Student: Which surface of the target does this antibody Fv cover? These are the sequences.

Target, the Ssb-like OB fold domain of a single-stranded DNA binding protein: MQISELKPAMNEVKLTAKIVELKEPREVMTKFGTATTLIEATLEDESGTIKLTLWGKQAEGLEEGSEVEINGGFTKEFRDELQLGLGKKGSIKAV

Starting design: VH: EVQLVQSGAEVKKPGESLKISCKGSGYTGTKIYDGWVRQMPGKGLEWMGIINFDDSDTYYSPSFQGQVTISADKSITTAYLQWSSLKASDTAMYYCARNEYEKGELIQNLWGQGTLVTVSS VL: DIVMTQTPLSSPVTLGQPASISCRSSQSVERAFGLDFLSWLQQRPGQPPRLLIYEADNRASGVPDRFSGSGAGTDFTLKISRVEAEDVGVYYCMQSTLGPDTFGGGTKVEIK

Predicted starting complex, target first:
């Protein structure tokens, strides 16, 4: 499917897009001893762009400029913006 | 597998001091947090507080602030829970739990076997 | 403090059948987009707690794949796809997003 077809609260999203921005990994941590790594990206296809948020190992091996295939994505509005995330069984890989 | 070994059961009287320990066999991560959990007889779990091994920074649940002291000795992979003056209401099982992280990833979550503390007159 | 409410209090289950445990928080435990610092612990009779699930849906190392977590924000679920005898025990949810960390009251899973 195309990025422009995405709506809030979709699951099992499958799409192919280019990573046009891949931000540096950053640590998200609480003072209560809980941590994870956040990686923010922007995907682009012919129809538009969407922000992609990845956590931990989901982003391993990804590079800015790569064409990627998303399987099992989900969408949600977050801070007034539609964004894409990767579900537990979802994947992202270079094509 | 890395495990946590807690100090043995204690039988104490009200007003006595106590320091119990939680020792690991090494580290696999670069950021280490040790938390303490109370379980009163027949009850659920209560979070007491946590210590960051790198800087000894601690955070306590409001219910336990000023009631206990959490400390650590990083050189021997050991965390401590300490009372200056025990009360009968401190009778419980006490567990330590340890999270080890590498680059923001949880790579180890370890639990001690528990230390039973009995405080009775 | 964030209150964590678990249902049911007790879950008797026929061996080999699924079990489902609910955990609801009084406030959102979402730390950031798609990230909830919500854990599930298992405590077998006479044993210390054991981490099953962290970040709502990540299985901890060594945890069988019959355990799965789901949910976001304020509503979370632990599912056991096929209950085995070794799954008897008390299950707790715990949030670590807002201080202090808080536990749910526990759900006892037992074989009927």
């Amino acid at each position: 499917m195309q990025i422009s077809e995405l709506k809030p609260a979709m699951n099992e999203v499958k799409l192919t897009a280019k990573i046009v921005e891949l931000k540096e990994p950053r640590e998200v941590m609480t003072k209560f001893g809980t941590a994870t790594t956040l990686i923010e990206a922007t995907l682009e296809d012919e129809s538009g762009t969407i922000k992609l948020t990845l956590w931990g190992k989901q982003a391993e091996g990804l590079e800015e400029g790569s064409e990627v295939e998303i399987n099992g994505g989900f969408t949600k509005e977050f801070r007034d913006e539609l964004q894409l995330g990767l579900g537990k069984k979802g994947s992202i890989k270079a094509v | 597998e890395v495990q946590l070994v807690q100090s043995g059961a204690e039988v104490k009287k009200p007003g006595e001091s106590l320091k119990i320990s939680c020792k690991g066999s090494g580290y696999t991560g670069t950021k280490i947090y040790d938390g303490w959990v109370r379980q009163m007889p027949g009850k659920g779990l209560e979070w007491m507080g946590i210590i960051n091994f790198d800087d000894s920074d601690t955070y306590y649940s409001p219910s336990f602030q000023g009631q206990v002291t959490i400390s650590a000795d990083k050189s021997i992979t050991t965390a401590y829970l300490q009372w200056s003056s025990l009360k009968a209401s401190d009778t419980a099982m006490y567990y330590c739990a340890r999270n080890e992280y590498e680059k923001g990833e949880l790579i180890q979550n370890l639990w001690g076997q528990g230390t039973l503390v009995t405080v009775s007159s | 403090d964030i209150v964590m409410t678990q249902t049911p209090l007790s879950s008797p289950v026929t061996l080999g059948q699924p079990a489902s445990i609910s955990c609801r928080s009084s406030q959102s435990v979402e730390r950031a987009f798609g990230l909830d610092f919500l854990s599930w612990l298992q405590q077998r009779p006479g044993q210390p707690p054991r981490l099953l699930i962290y970040e709502a849906d990540n299985r901890a190392s060594g945890v069988p794949d019959r355990f799965s977590g789901s949910g976001a924000g304020t509503d979370f679920t632990l599912k056991i796809s096929r209950v085995e005898a070794e799954d008897v025990g008390v299950y707790y949810c715990m949030q670590s997003t807002l201080g202090p960390d808080t536990f749910g009251g526990g759900t006892k899973v037992e074989i009927k």

Tutor: It covers a hairpin running from Glu27 to Thr37, with Phe32 at its turn, and a neighboring face that includes Trp55 and Phe74. I label antibody residues heavy or light, and numbering is sequential along each chain. The structures and every gain or loss in binding are computed rather than measured.

Student: What would you expect the first trial, light R31N/T97Y, to do to binding?

Tutor: Probably weaken it, so the start remains our reference, the best design so far. Light Arg31 lies against target Val28 and hydrogen bonds to the Met29 backbone, while light Thr97 only grazes the hairpin. The variant has no reliable pose. Asparagine may be too short or tyrosine too bulky, but the pair cannot tell us which.

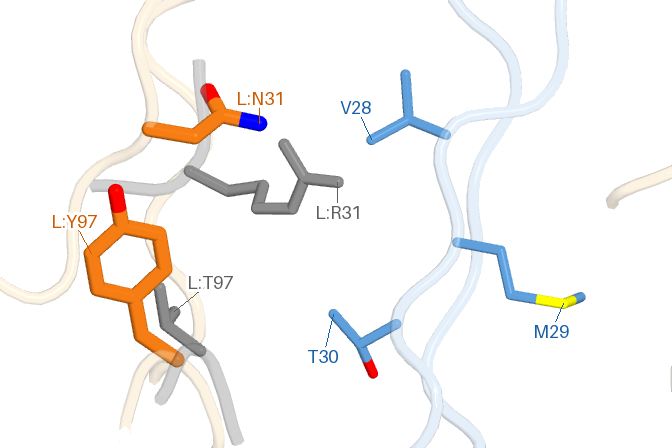
Light R31N/T97Y is laid onto the reference pose near target Val28, Met29 and Thr30, with old side chains gray, new ones orange and target residues blue. In every panel, a dashed line is a polar contact in that particular model; the description keeps to bonds found in a majority of the models.

Student: Imagine the reference with only light E55Y/G99I changed. How would its affinity compare?

Tutor: Its predicted affinity is lower. Light Glu55 hydrogen bonds to target Thr36, and light Gly99 just brushes target Phe32. The new arrangement is uncertain, though both replacements are larger, so lost bonding geometry or crowding is plausible.

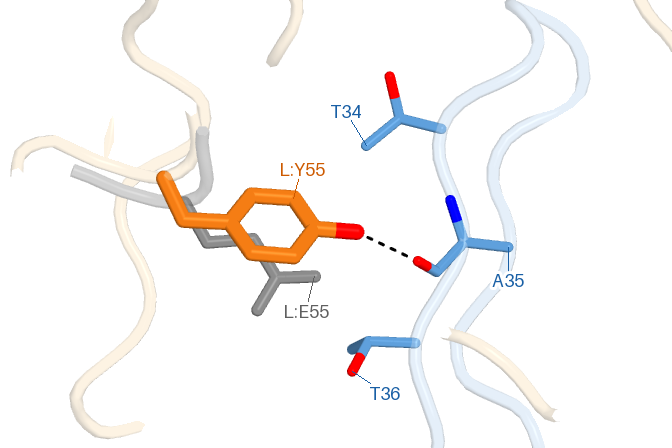
Light E55Y is shown with target Thr34, Ala35 and Thr36.

Student: Does binding get worse or better with heavy Y101F/light S96G?

Tutor: Worse, the prediction says. Heavy Tyr101 rests along target Gly33, Thr34 and Ala35, hydrogen bonding to the backbone there, and light Ser96 touches Thr34. The variant cannot be placed with confidence. Both substitutions remove a hydroxyl, which may matter beside exposed backbone and threonine.

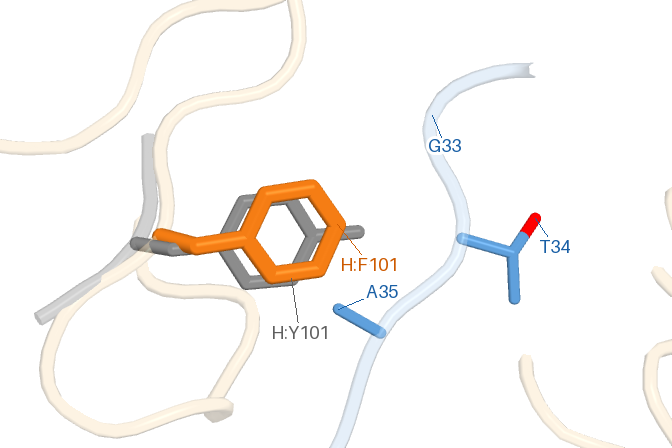
Heavy Y101F appears beside target Gly33, Thr34 and Ala35.

Student: Is heavy G104E/light L35T harmful or helpful?

Tutor: Harmful, as modelled. Heavy Gly104 pairs its backbone with that of target Thr36, and light Leu35 sits against target Thr36 and Trp55. Without a dependable new pose, I can only infer that glutamate hinders the close backbone approach, or that threonine covers the tryptophan less well.

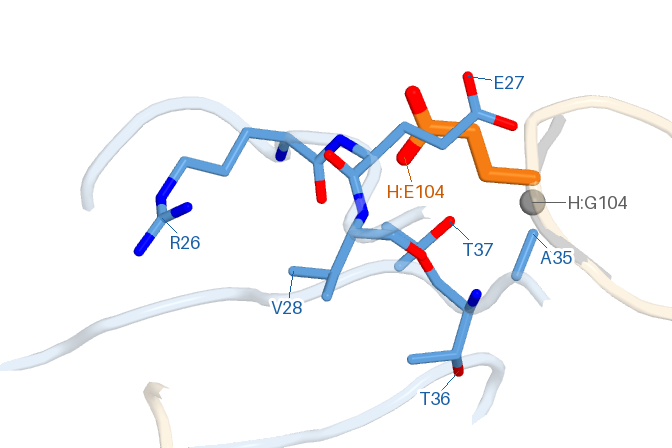
Heavy G104E is overlaid on the reference pose near target Glu27, Thr36 and Thr37.

Student: What should I expect from light F37S/D101W?

Tutor: Expect weaker binding. Light Phe37 spans target Thr30, Thr34, Ala35 and Thr36, reaching both hairpin strands, whereas light Asp101 hardly meets target Phe32. Serine is unlikely to fill the ring's space, and tryptophan may crowd the turn, but no trustworthy pose settles it.

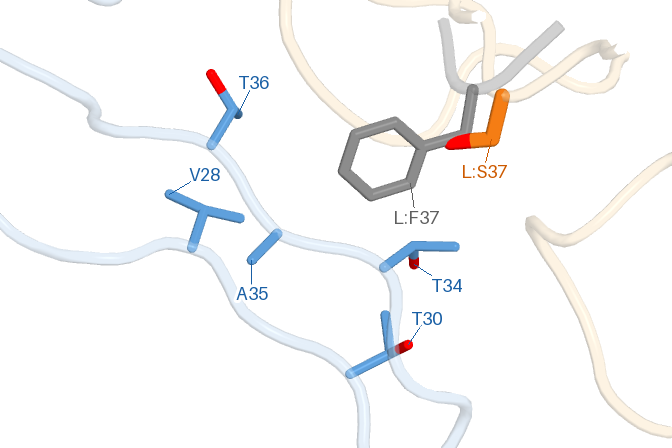
Light F37S is shown with target Val28, Thr30, Thr34, Ala35 and Thr36.

Student: How would a version differing only by heavy N99H/K103T compare?

Tutor: Its computed affinity is roughly unchanged, and the reference stays. Heavy Asn99 hydrogen bonds to the target Gly33 backbone, which histidine only skims. Heavy Thr103 keeps the lysine's bond to target Thr37, understandably, since it comes from the antibody's backbone. Elsewhere, light Asp57 loses its backbone bond to target Lys88.

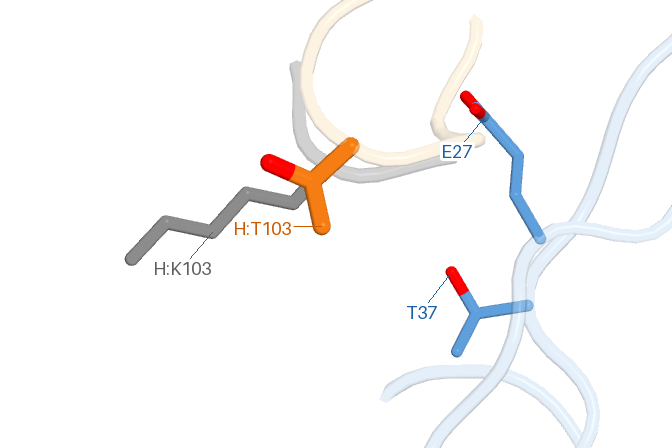
Heavy K103T appears with target Glu27 and Thr37.

Student: Can you tell me whether binding gets worse or better with heavy N99K/light L98H?

Tutor: Better, by prediction, and this becomes the reference. Heavy Lys99, in CDR-H3, keeps the bond to target Gly33 and adds one to Thr34. Light Leu98 scarcely reaches target Phe32, and histidine has no lasting contact. Some contacts go, including the bond from heavy Gly104 to target Thr36. A long, flexible donor plausibly suits this polar stretch, although neither substitution is tested alone.

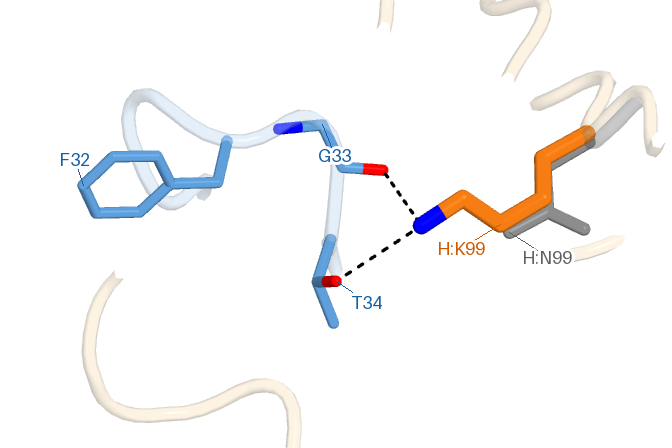
Heavy N99K is shown near target Phe32, Gly33 and Thr34, with the old binder laid onto the new pose.

Student: Does light L35W/F37M harm or help?

Tutor: It is predicted to do great harm, and no convincing pose emerges. These CDR-L1 residues together cover the target's hairpin and Trp55. Both replacements are hydrophobic, so shape probably matters too: tryptophan may overfill the leucine's space, and methionine lacks phenylalanine's flat face.

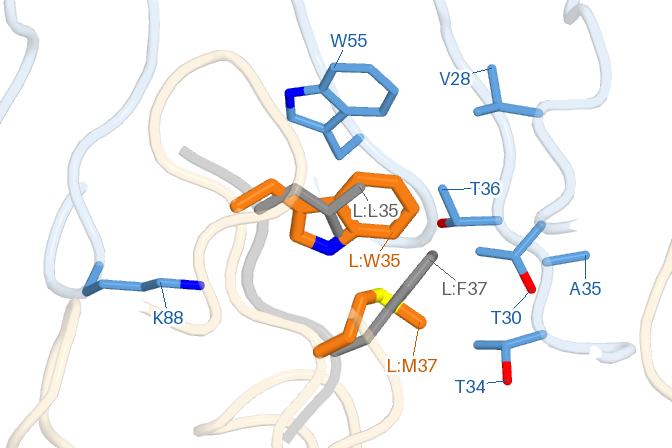
Light L35W/F37M is laid onto the reference pose near target Thr30, Thr34, Thr36 and Trp55.

Student: What would heavy I50L/Y101M do to binding, if anything?

Tutor: It is expected to weaken it greatly. Heavy Ile50 leans on target Phe32, and heavy Tyr101 lies over target Thr34 and Ala35, bonding to the latter's backbone. The variant's contacts are unresolved. Methionine offers neither ring nor hydroxyl, and leucine's different branching could also contribute.

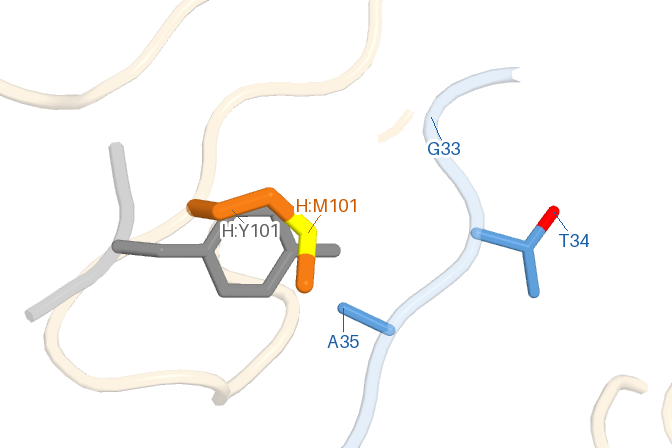
Heavy Y101M appears beside target Gly33, Thr34 and Ala35.

Student: Suppose only light E55R/D57N changes. Where does affinity land?

Tutor: Below the reference, as computed. In CDR-L2, light Arg55 still touches target Thr36 but lacks the glutamate's hydrogen bond, while light residue 57 grazes target Lys88 either way. Other contacts come and go. Together with the earlier tyrosine trial, this suggests that Thr36 prefers a well-placed acceptor.

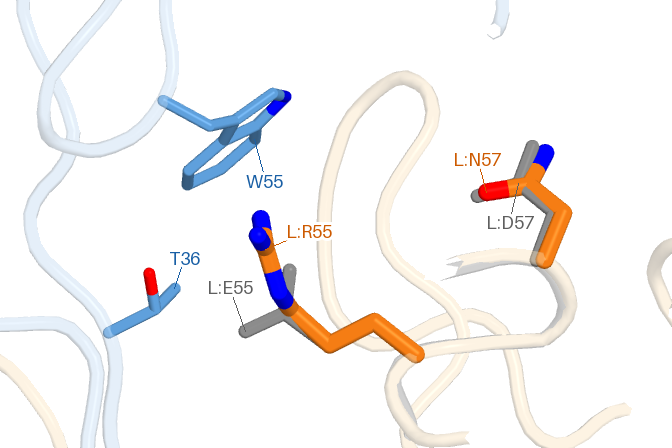
Light E55R/D57N is shown near target Thr36 and Trp55, with the old binder laid onto the new pose.

Student: Is binding worse or better with light D36Y/D57G?

Tutor: Better in the prediction, so both carry forward. Light Asp36 forms a salt bridge with target Lys88; tyrosine gives that up but still rests against the lysine. Light Gly57 loses the aspartate's faint contact. An aromatic ring can suit lysine's long side chain, but these contacts do not clearly explain the gain.

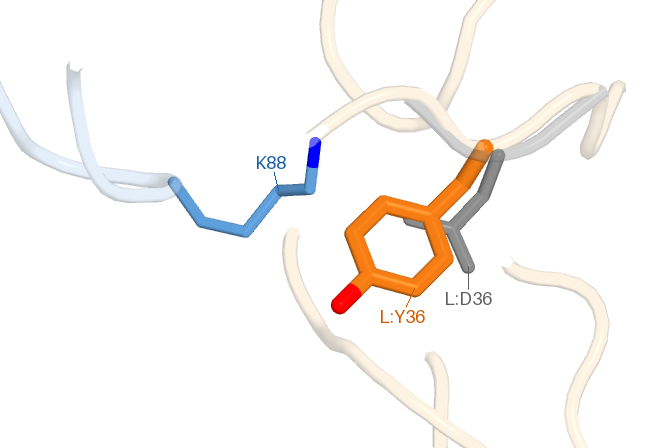
Light D36Y appears with target Lys88.

Student: Is heavy Y59R/light G99S harmful or helpful?

Tutor: Harmful, going by the computation. Heavy Arg59 meets target Phe32 as the tyrosine does, and light Ser99 presses on that ring where glycine only brushes it. More contact need not mean a better fit, and the cause here is unclear.

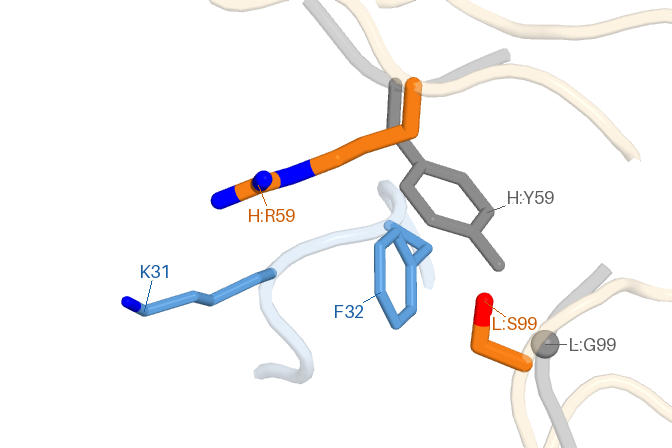
Heavy Y59R/light G99S is shown with target Lys31 and Phe32.

Student: And what would you expect of heavy Y59R/light H98W?

Tutor: Stronger predicted binding, making it the new reference. Heavy Arg59, in CDR-H2, now lies along target Lys31 as well as Phe32, and the framework residue heavy Trp47 joins in against Phe32. Neither histidine nor tryptophan at light 98 holds a steady target contact, so any effect there may be indirect. Since the same arginine appears in the previous trial, the difference points to its companions: serine at light 99 may hurt, tryptophan at light 98 may help, or both.

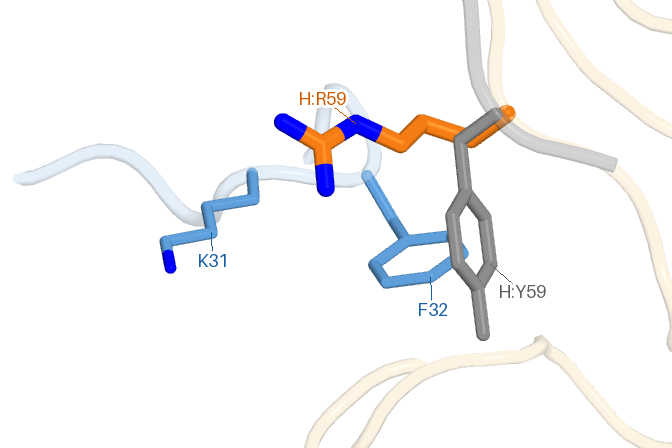
Heavy Y59R appears beside target Lys31 and Phe32.

Student: Imagine heavy Y101H/light F33P on this reference. How does affinity compare?

Tutor: It is predicted to be far lower. Light Phe33 nestles among target Thr53, Phe74, Lys76, Gln83, Leu84 and Gly85, and its backbone hydrogen bonds to Trp55. Proline removes the aromatic ring and constrains the loop, while histidine may miss heavy Tyr101's bond to target Ala35. Both are inferences, as the variant has no credible pose.

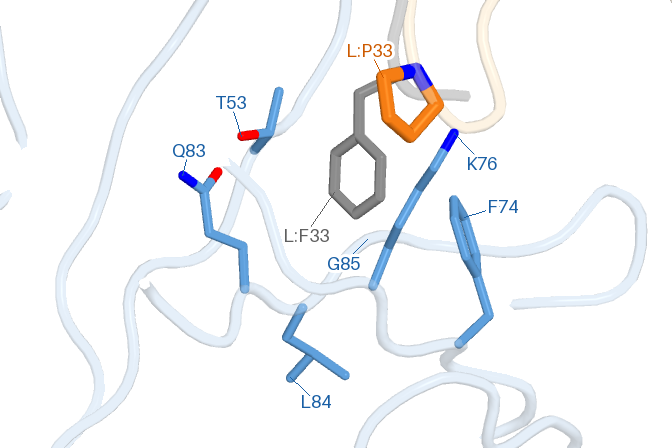
Light F33P is overlaid on the reference pose among target Thr53, Phe74, Lys76, Gln83, Leu84 and Gly85.

Student: Does light F33Q/G34V make binding worse or better?

Tutor: Much worse, as modelled. Of the phenylalanine's partners, light Gln33 keeps only target Phe74. Light Val34 presses on target Trp55 and Phe74, which glycine merely skims, but light Arg31 and Phe37 lose hairpin contacts, and heavy Arg59 comes near the like charge of target Lys31. Polar glutamine probably fills the site poorly, and valine may displace the loop.

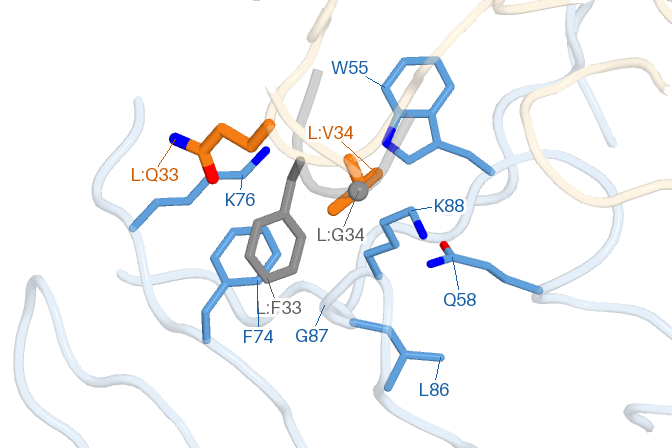
Light F33Q/G34V is shown near target Trp55, Phe74 and Lys76, with the old binder laid onto the new pose.

Student: Which design is best overall?

Tutor: The one carrying heavy Y59R/N99K and light D36Y/D57G/L98W. It is predicted to bind far better than the start, with moderate confidence in its interface.

Its sequence is: VH: EVQLVQSGAEVKKPGESLKISCKGSGYTGTKIYDGWVRQMPGKGLEWMGIINFDDSDTRYSPSFQGQVTISADKSITTAYLQWSSLKASDTAMYYCARKEYEKGELIQNLWGQGTLVTVSS VL: DIVMTQTPLSSPVTLGQPASISCRSSQSVERAFGLYFLSWLQQRPGQPPRLLIYEAGNRASGVPDRFSGSGAGTDFTLKISRVEAEDVGVYYCMQSTWGPDTFGGGTKVEIK

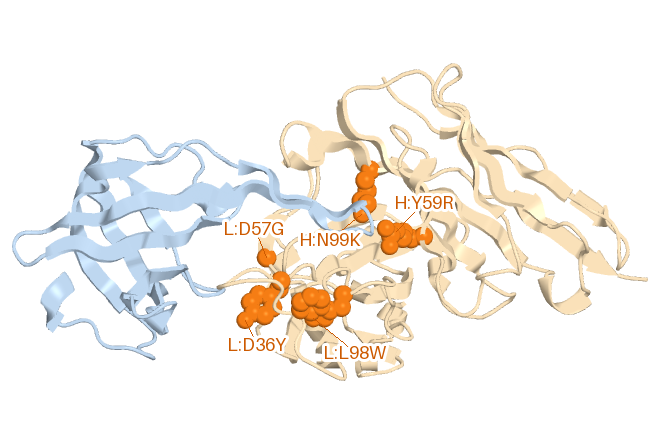
The whole final complex shows the target in pale blue and the binder in pale orange, with side chains that differ from the start as orange spheres.

Student: So what does this target want from a binder?

Tutor: The predictions favor closely fitted hydrophobic side chains in CDR-L1: light Phe33 beside target Phe74, light Leu35 against target Trp55, and light Phe37 across the hairpin. Along target Gly33 to Thr36, they favor hydrogen bonding partners, namely heavy Lys99, heavy Tyr101 and light Glu55. The best design also surrounds target Phe32 with heavy Trp47, Ile50 and Arg59, and carries light Tyr36, Gly57 and Trp98, whose roles are less clear.

They disfavor variants that remove the aromatic rings at light 33 or 37, resize light Leu35, replace heavy Tyr101 or light Glu55, or add side chains at light Gly34, light Gly99 or heavy Gly104. Every trial pairs its substitutions, so each single-position preference remains an inference.